Student: The target is a DUF2087 domain-containing protein from a Bacillota bacterium.

Target sequence: MMDLLRQELKDYMDSEDRLLVWPCGRRYRDLALEYIASKFETGRSYTLQEVNAIINRFHSFDQAAMLRSELFENGLLDCTSDGSEYWKVGP

Starting nanobody, numbered sequentially: QVQLVESGGGLVQPGGSLRLSCAASGFTLSDYWMSWVRQAPGEGFEWVSSISRRGRVMDGDSAKGRFTTSRDDAKNTLYLQMSNLQPEDTGVYYCATGANPGDLGDDSSWGQGTQVTVSS

Structure prediction before any mutation:
């Protein structure tokens, strides 16, 4: 799974497995979000700071807040109303 | 230029209902994550609910089962329908915007608040 995601995203990634740009088009954006979501563990709770740290490890364009919002809006992460707790959506 | 104006607060008896409104100007509500936040006398801020850009509502513990958050994009207005109000719901209710829930950076905007008082 992750090897296939990295292969499809390789033109958008650097040698340190970071996304270099927010891709054009829905297909590559969906893949980019799935890639970042793959770095989160199911069944674990994260603080806002922990979520940002993971997102910042895997992209290099200083848009952690936007990516966090997109992960939420696309149903890959969920959170409390005050943003104090995040978790990966899944079985 | 960005403005949020809350209204609809007032004095109500326990068990009563109120509908709060938050009219936005200078920006489009659905481009932002919006929250209802309240502050009781002598207390810190408590997030009552949040609504995402695409309309997903996240209720805080105090709101579940009693309050309904909604947004009318045509009127650029956020609403909080409150029912079965109790004295502990007394406080100033604010609407606030940011990029994500709980994000209070320099780019967040808050209204002036509207007072809700629940007392017999």
């Amino acid at each position: 799974m992750m090897d296939l995601l990295r292969q499809e995203l390789k033109d958008y990634m650097d040698s340190e497995d970071r996304l270099l740009v927010w891709p054009c088009g829905r297909r590559y954006r969906d893949l980019a979000l799935e890639y970042i979501a793959s770095k989160f563990e199911t069944g674990r709770s994260y603080t806002l700071q922990e979520v940002n740290a993971i997102i910042n490890r895997f992209h290099s364009f200083d848009q952690a807040a936007m990516l966090r919002s997109e992960l939420f809006e696309n149903g890959l992460l969920d959170c409390t109303s005050d943003g104090s707790e995040y978790w990966k959506v899944g079985p | 230029q960005v403005q949020l104006v809350e209204s609809g607060g007032g004095l109500v008896q326990p068990g009563g209902s109120l509908r709060l409104s938050c009219a936005a100007s200078g920006f489009t509500l659905s481009d932002y994550w919006m929250s209802w936040v309240r502050q009781a006398p002598g207390e810190g801020f408590e997030w009552v609910s949040s609504i995402s850009r695409r309309g997903r509502v996240m209720d805080g513990d105090s709101a579940k089962g009693r309050f309904t958050t909604s947004r009318d994009d045509a009127k650029n207005t956020l609403y909080l329908q409150m029912s079965n109000l109790q004295p502990e719901d007394t406080g100033v209710y604010y609407c606030a915007t940011g990029a994500n829930p709980g994000d209070l950076g320099d780019d967040s905007s808050w209204g002036q608040g509207t007072q809700v008082t629940v007392s017999s």

Tutor: All structures and binding effects here are predicted rather than measured.

Student: The first round is R56->Y/N100->G. Binder R56 salt-bridges target D78 and contacts F72, while binder N100 hydrogen-bonds to the target backbone at A65 and S69. Is this an upgrade or a downgrade?

Tutor: A large predicted downgrade. No reliable binding pose emerges, perhaps because tyrosine lacks the charge and glycine the side chain those bonds need.

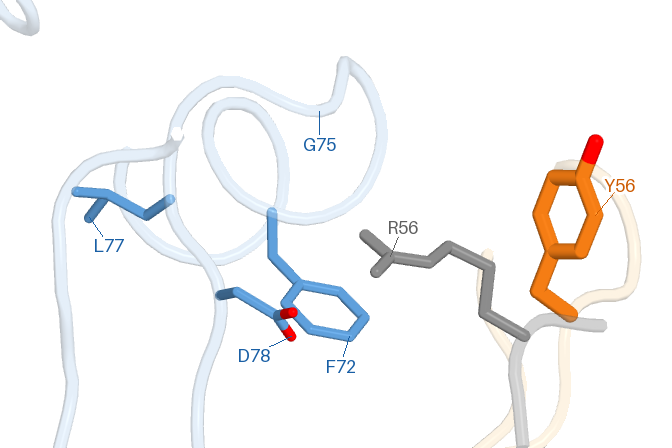
R56->Y, with the old side chain gray, the new one orange, and target F72, G75, L77 and D78 blue. Throughout, dashed lines are the polar contacts of just the one model drawn; the description keeps to bonds found in a majority of the models.

Student: Binder W33, in CDR1, rests against target F72 and C79. Could W33->A/N100->F weaken the interaction?

Tutor: Yes, it is predicted to weaken it greatly, leaving the nanobody's placement uncertain. Alanine gives up a broad aromatic surface, and phenylalanine cannot make asparagine's hydrogen bonds. Either could matter.

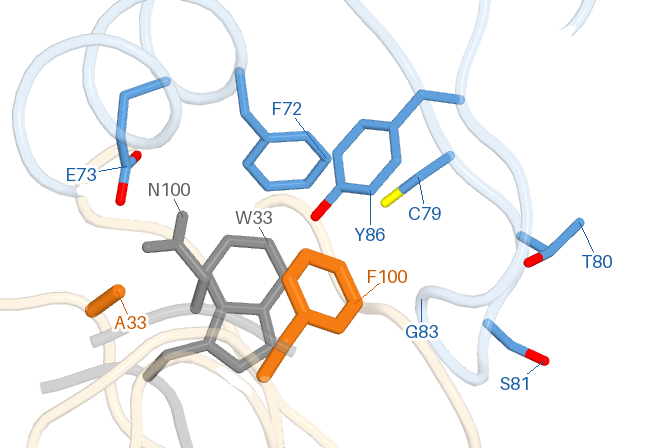
W33->A/N100->F near target F72, C79 and S81.

Student: In CDR2, binder R53 salt-bridges target E70 and E73, and binder M58 touches target F72 and S81. I wonder whether R53->K/M58->P makes a weaker binder.

Tutor: Much stronger, in fact, by prediction, and it becomes the parent sequence. K53 keeps only a backbone hydrogen bond to target E73, but P58 adds contact with target C79. Binder D59 gains backbone hydrogen bonds to target D78 and C79, so proline may shape the loop to meet that strand.

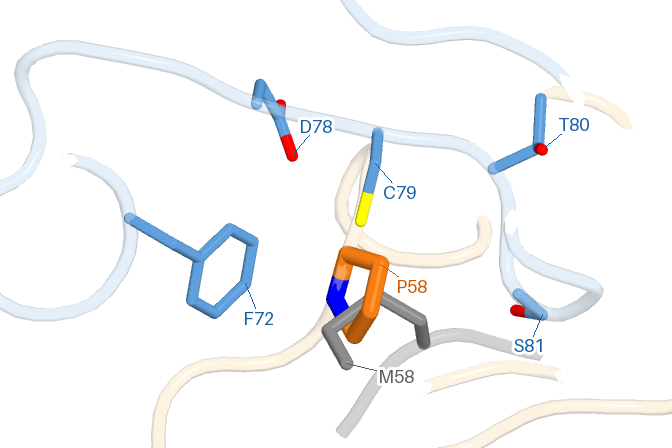
M58->P beside target F72, C79 and S81.

Student: Binder S52 hydrogen-bonds to target E73, and R56 now bonds to the target backbone at both F72 and L77. Is S52->T/R56->K an upgrade or a downgrade?

Tutor: A steep predicted downgrade, with no trustworthy pose. Threonine's extra methyl may crowd the site, or lysine may fail to reproduce arginine's spread of hydrogen bonds.

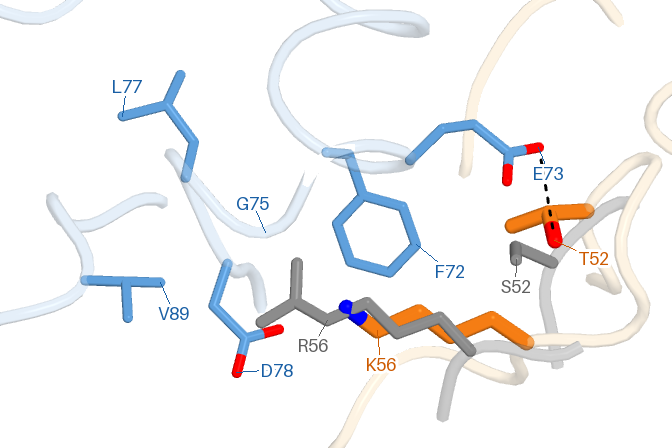
S52->T/R56->K near target F72, E73, L77 and D78.

Student: Binder P58 and D59 lie along the target strand at D78 and C79. Could P58->F/D59->S weaken the interaction?

Tutor: Yes, severely, according to the prediction. The geometry is unresolved, but losing proline might loosen the backbone pairing.

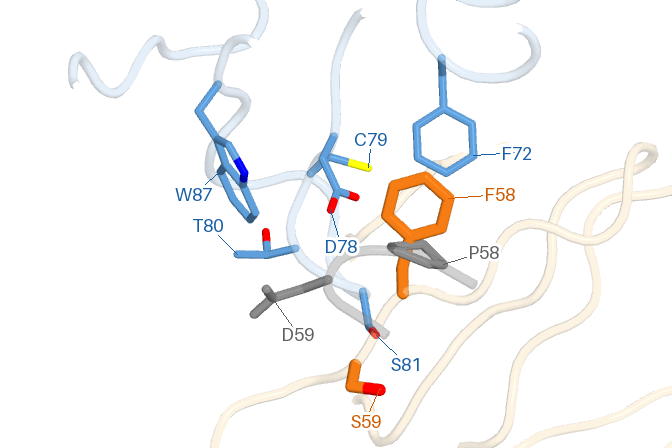
P58->F/D59->S overlaid on the parent pose, with target F72, D78, C79 and W87.

Student: Binder K53 reaches target E73 through its backbone, and P58 sits against target F72, C79 and S81. Does K53->R/P58->W make a weaker binder?

Tutor: Yes, a far weaker one is predicted, without a dependable pose. Arginine occupies 53 in the starting design, so bulky tryptophan is the likelier cause.

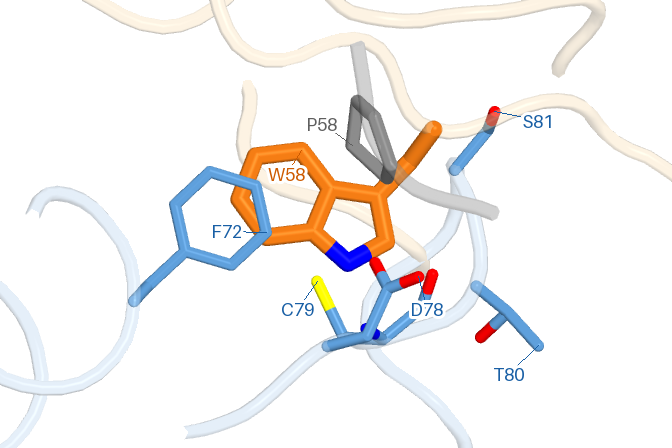
P58->W overlaid on the parent pose, with target F72, C79 and S81.

Student: W33->Y/P58->A changes two binder residues touching target F72. Upgrade or downgrade?

Tutor: A large computed downgrade, and no clear arrangement emerges. Both replacements are smaller and may cover F72 less well, while alanine also frees the backbone.

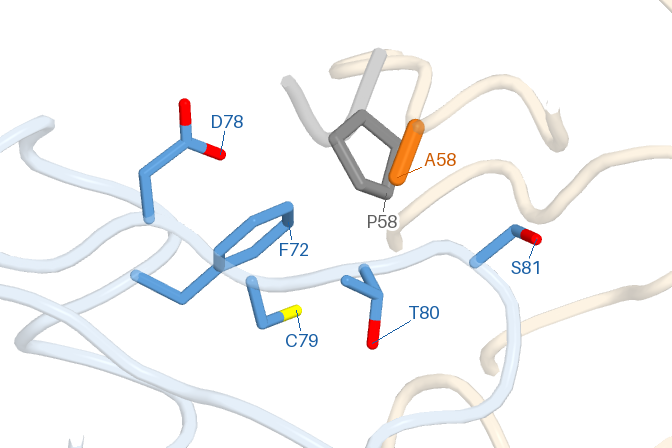
P58->A beside target F72, C79 and S81.

Student: Binder R56 pairs with target D78, while binder D59 lies near that same acid and touches target W87. Could R56->W/D59->I weaken the interaction?

Tutor: Yes, a sharp weakening is expected. The new contacts are uncertain, but losing the salt bridge may outweigh any relief from removing a like charge.

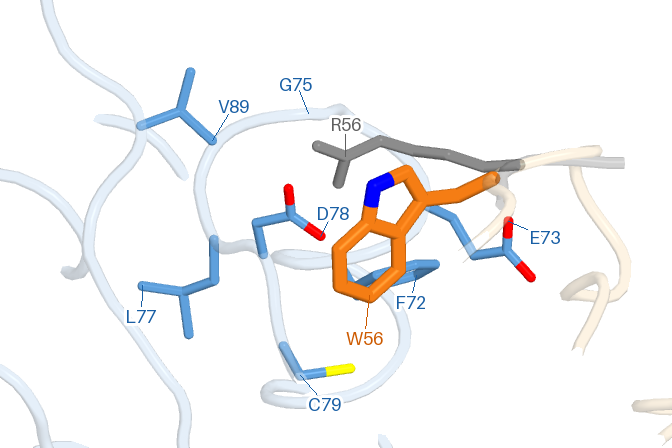
R56->W overlaid on the parent pose, with target F72, L77 and D78.

Student: Binder S50 hydrogen-bonds to the target backbone at S81, as D59 does at C79. Can you tell me whether S50->N/D59->Y makes a weaker binder?

Tutor: Yes, much weaker as modelled. N50 keeps its bond, and Y59 leans on target D78 and W87. However, the backbone bond to C79 disappears, as do binder R56's salt bridge and its bond to target L77. The larger residues may shift the loop.

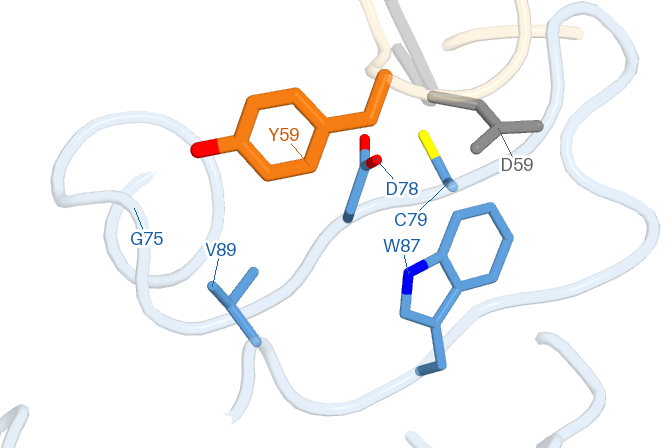
D59->Y near target D78, C79 and W87.

Student: K53->R/D59->K changes a binder residue bonded to target E73 and the acid beside target D78. Upgrade or downgrade?

Tutor: A predicted upgrade, and the new parent sequence. R53 and K59 keep backbone hydrogen bonds to those target residues, while binder D61 and G102 gain bonds to the backbone of target S81. Binder S50 trades its bond to that backbone for another with S81. Lysine plausibly suits the acidic neighbourhood, though no salt bridge appears. Merely removing the acid does not rescue the earlier pairs containing serine, isoleucine or tyrosine, and R53 may contribute too.

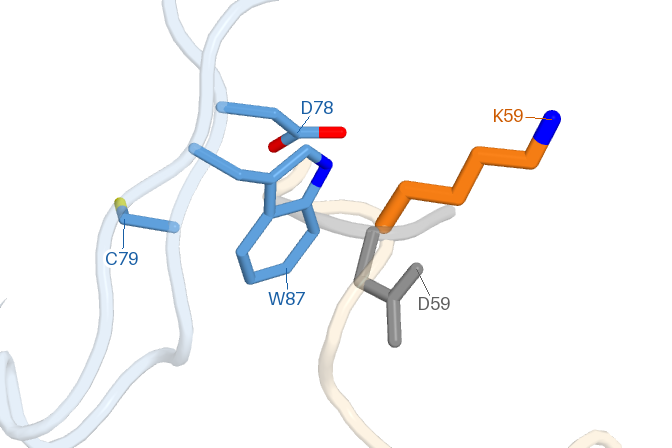
D59->K beside target D78, C79 and W87.

Student: Binder S52 contacts target F72 and E73, and G102, in CDR3, pairs backbones with target S81. Could S52->N/G102->Y weaken the interaction?

Tutor: Yes, predicted binding falls steeply, and the nanobody has no settled position. Both sites may lack room for larger residues.

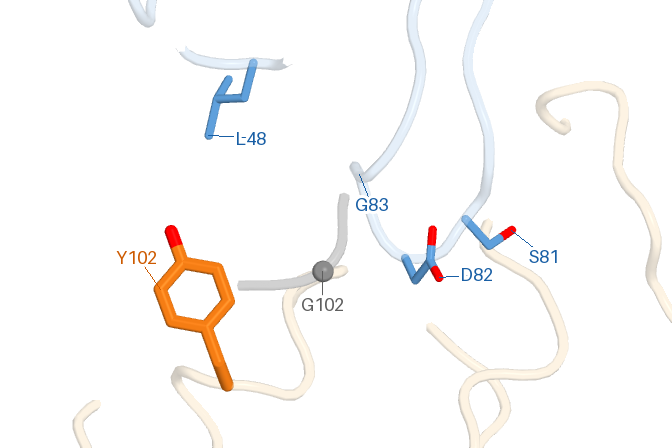
G102->Y overlaid on the parent pose, with target L48, S81, D82 and G83.

Student: Binder S50 bonds to target S81, and binder P101 touches target C79. I wonder whether S50->Y/P101->G makes a weaker binder.

Tutor: Yes, far weaker in the prediction, which offers no convincing pose. Tyrosine may crowd the target loop, and glycine may make CDR3 too flexible.

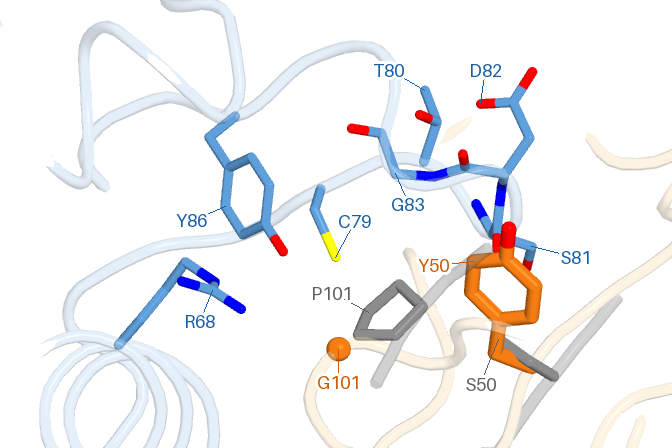
S50->Y/P101->G near target C79, T80 and S81.

Student: S50->L/S52->G replaces the binder serines bonded to target S81 and E73. Upgrade or downgrade?

Tutor: A major predicted downgrade. L50 only grazes target S81, and G52 hardly reaches target F72 and E73. Binder R53 takes over R54's salt bridge to target E70, while binder W47 and D61 lose contacts with target S81. The serines' hydrogen bonds probably help seat the nanobody.

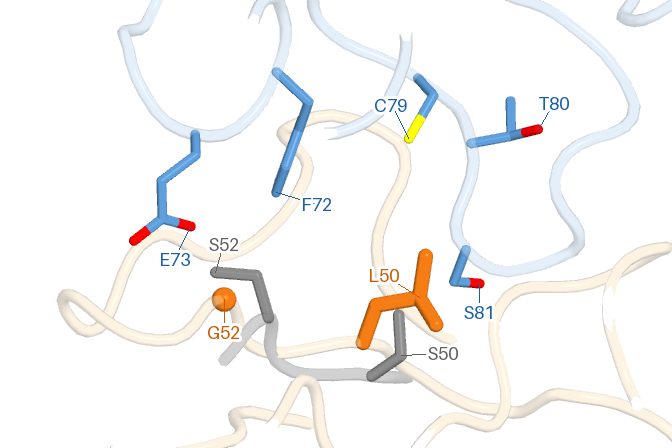
S50->L/S52->G near target F72, E73 and S81.

Student: Could S50->Y/S52->V, at those same serines, weaken the interaction?

Tutor: Yes, a large loss is predicted. The contacts cannot be assigned reliably, but added bulk and lost serine hydroxyls are plausible causes.

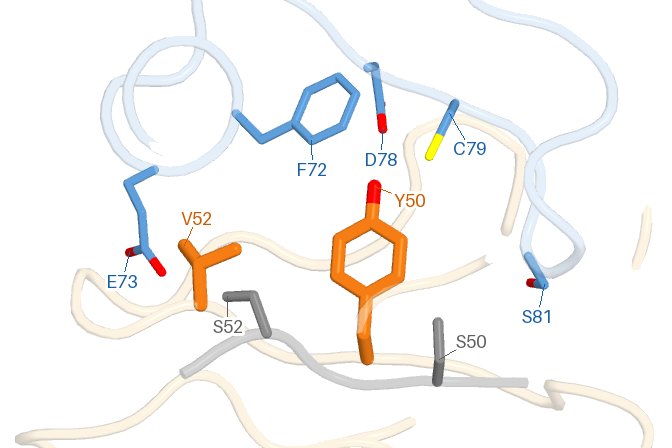
S50->Y/S52->V near target F72, E73 and S81.

Student: Binder W33 covers target F72 and C79, and binder R54 salt-bridges target E70. Does W33->V/R54->S make a weaker binder?

Tutor: Yes, much weaker by prediction. V33 has no lasting target contact, S54 hydrogen-bonds to target E73 without the salt bridge, and binder S50 loses its bonds to target S81. Binder R53 picks up target E70, apparently too little compensation.

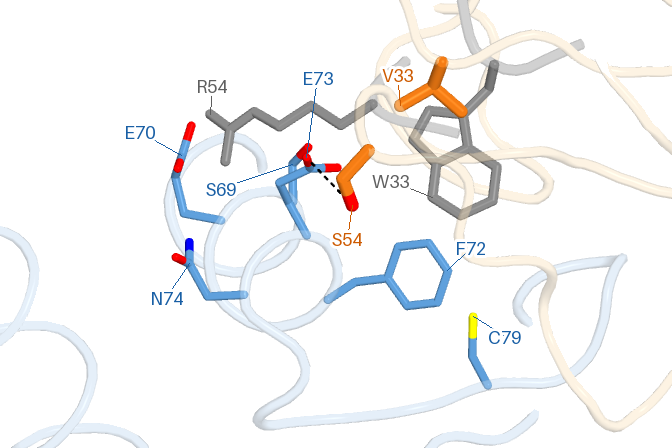
W33->V/R54->S near target E70, F72, E73 and C79.

Student: S50->L/G102->V alters two binder residues hydrogen-bonded to target S81. Upgrade or downgrade?

Tutor: A large modelled downgrade. L50 touches target S81 and V102 touches target L48, but the hydrogen bonds vanish. Binder W47, D61 and P101 lose contacts too, although R53 gains salt bridges to target E70 and E73. The hydrophobic replacements probably disturb the fit around the target's polar loop.

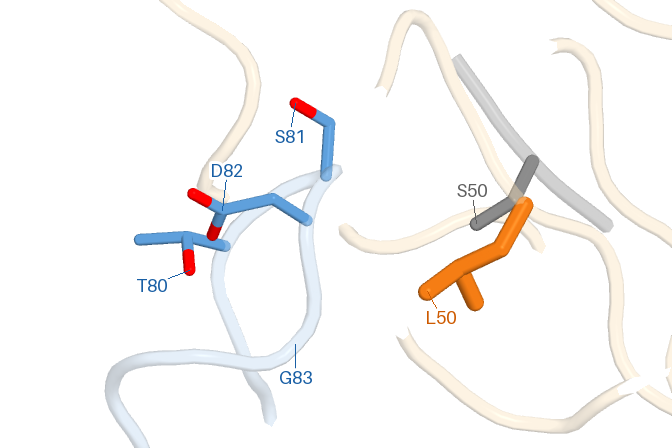
S50->L beside target T80, S81, D82 and G83.

Student: Which design comes out best overall?

Tutor: The parent sequence from round ten, which differs from the start by M58->P/D59->K, since position 53 returns to arginine. It is predicted to bind far better than the start, with moderate confidence in its interface.

Final sequence: QVQLVESGGGLVQPGGSLRLSCAASGFTLSDYWMSWVRQAPGEGFEWVSSISRRGRVPKGDSAKGRFTTSRDDAKNTLYLQMSNLQPEDTGVYYCATGANPGDLGDDSSWGQGTQVTVSS

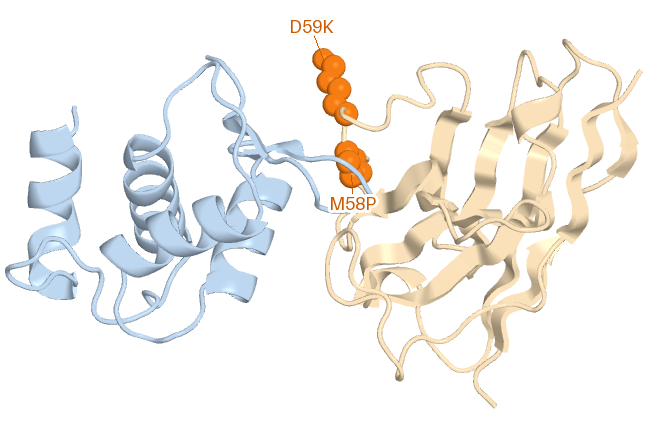
The whole final complex, with the target pale blue, the binder pale orange, and the M58->P/D59->K side chains as orange spheres.

Student: What does this target want from a binder?

Tutor: The predictions favor covering target F72 and C79 with a large aromatic at binder position 33 and proline at 58. They favor arginines at 54 and 56 to pair with target E70 and D78, and lysine at 59, where the binder backbone follows the target strand. Small binder residues suit the close contacts: S52 at target E73, and S50 and G102 at target S81, supported by binder W47 and D61.

They disfavor bulk at binder positions 50, 52, 58 and 102, shrinking W33, and replacing R54 or R56. Because every round pairs mutations, these preferences for individual positions remain inferences.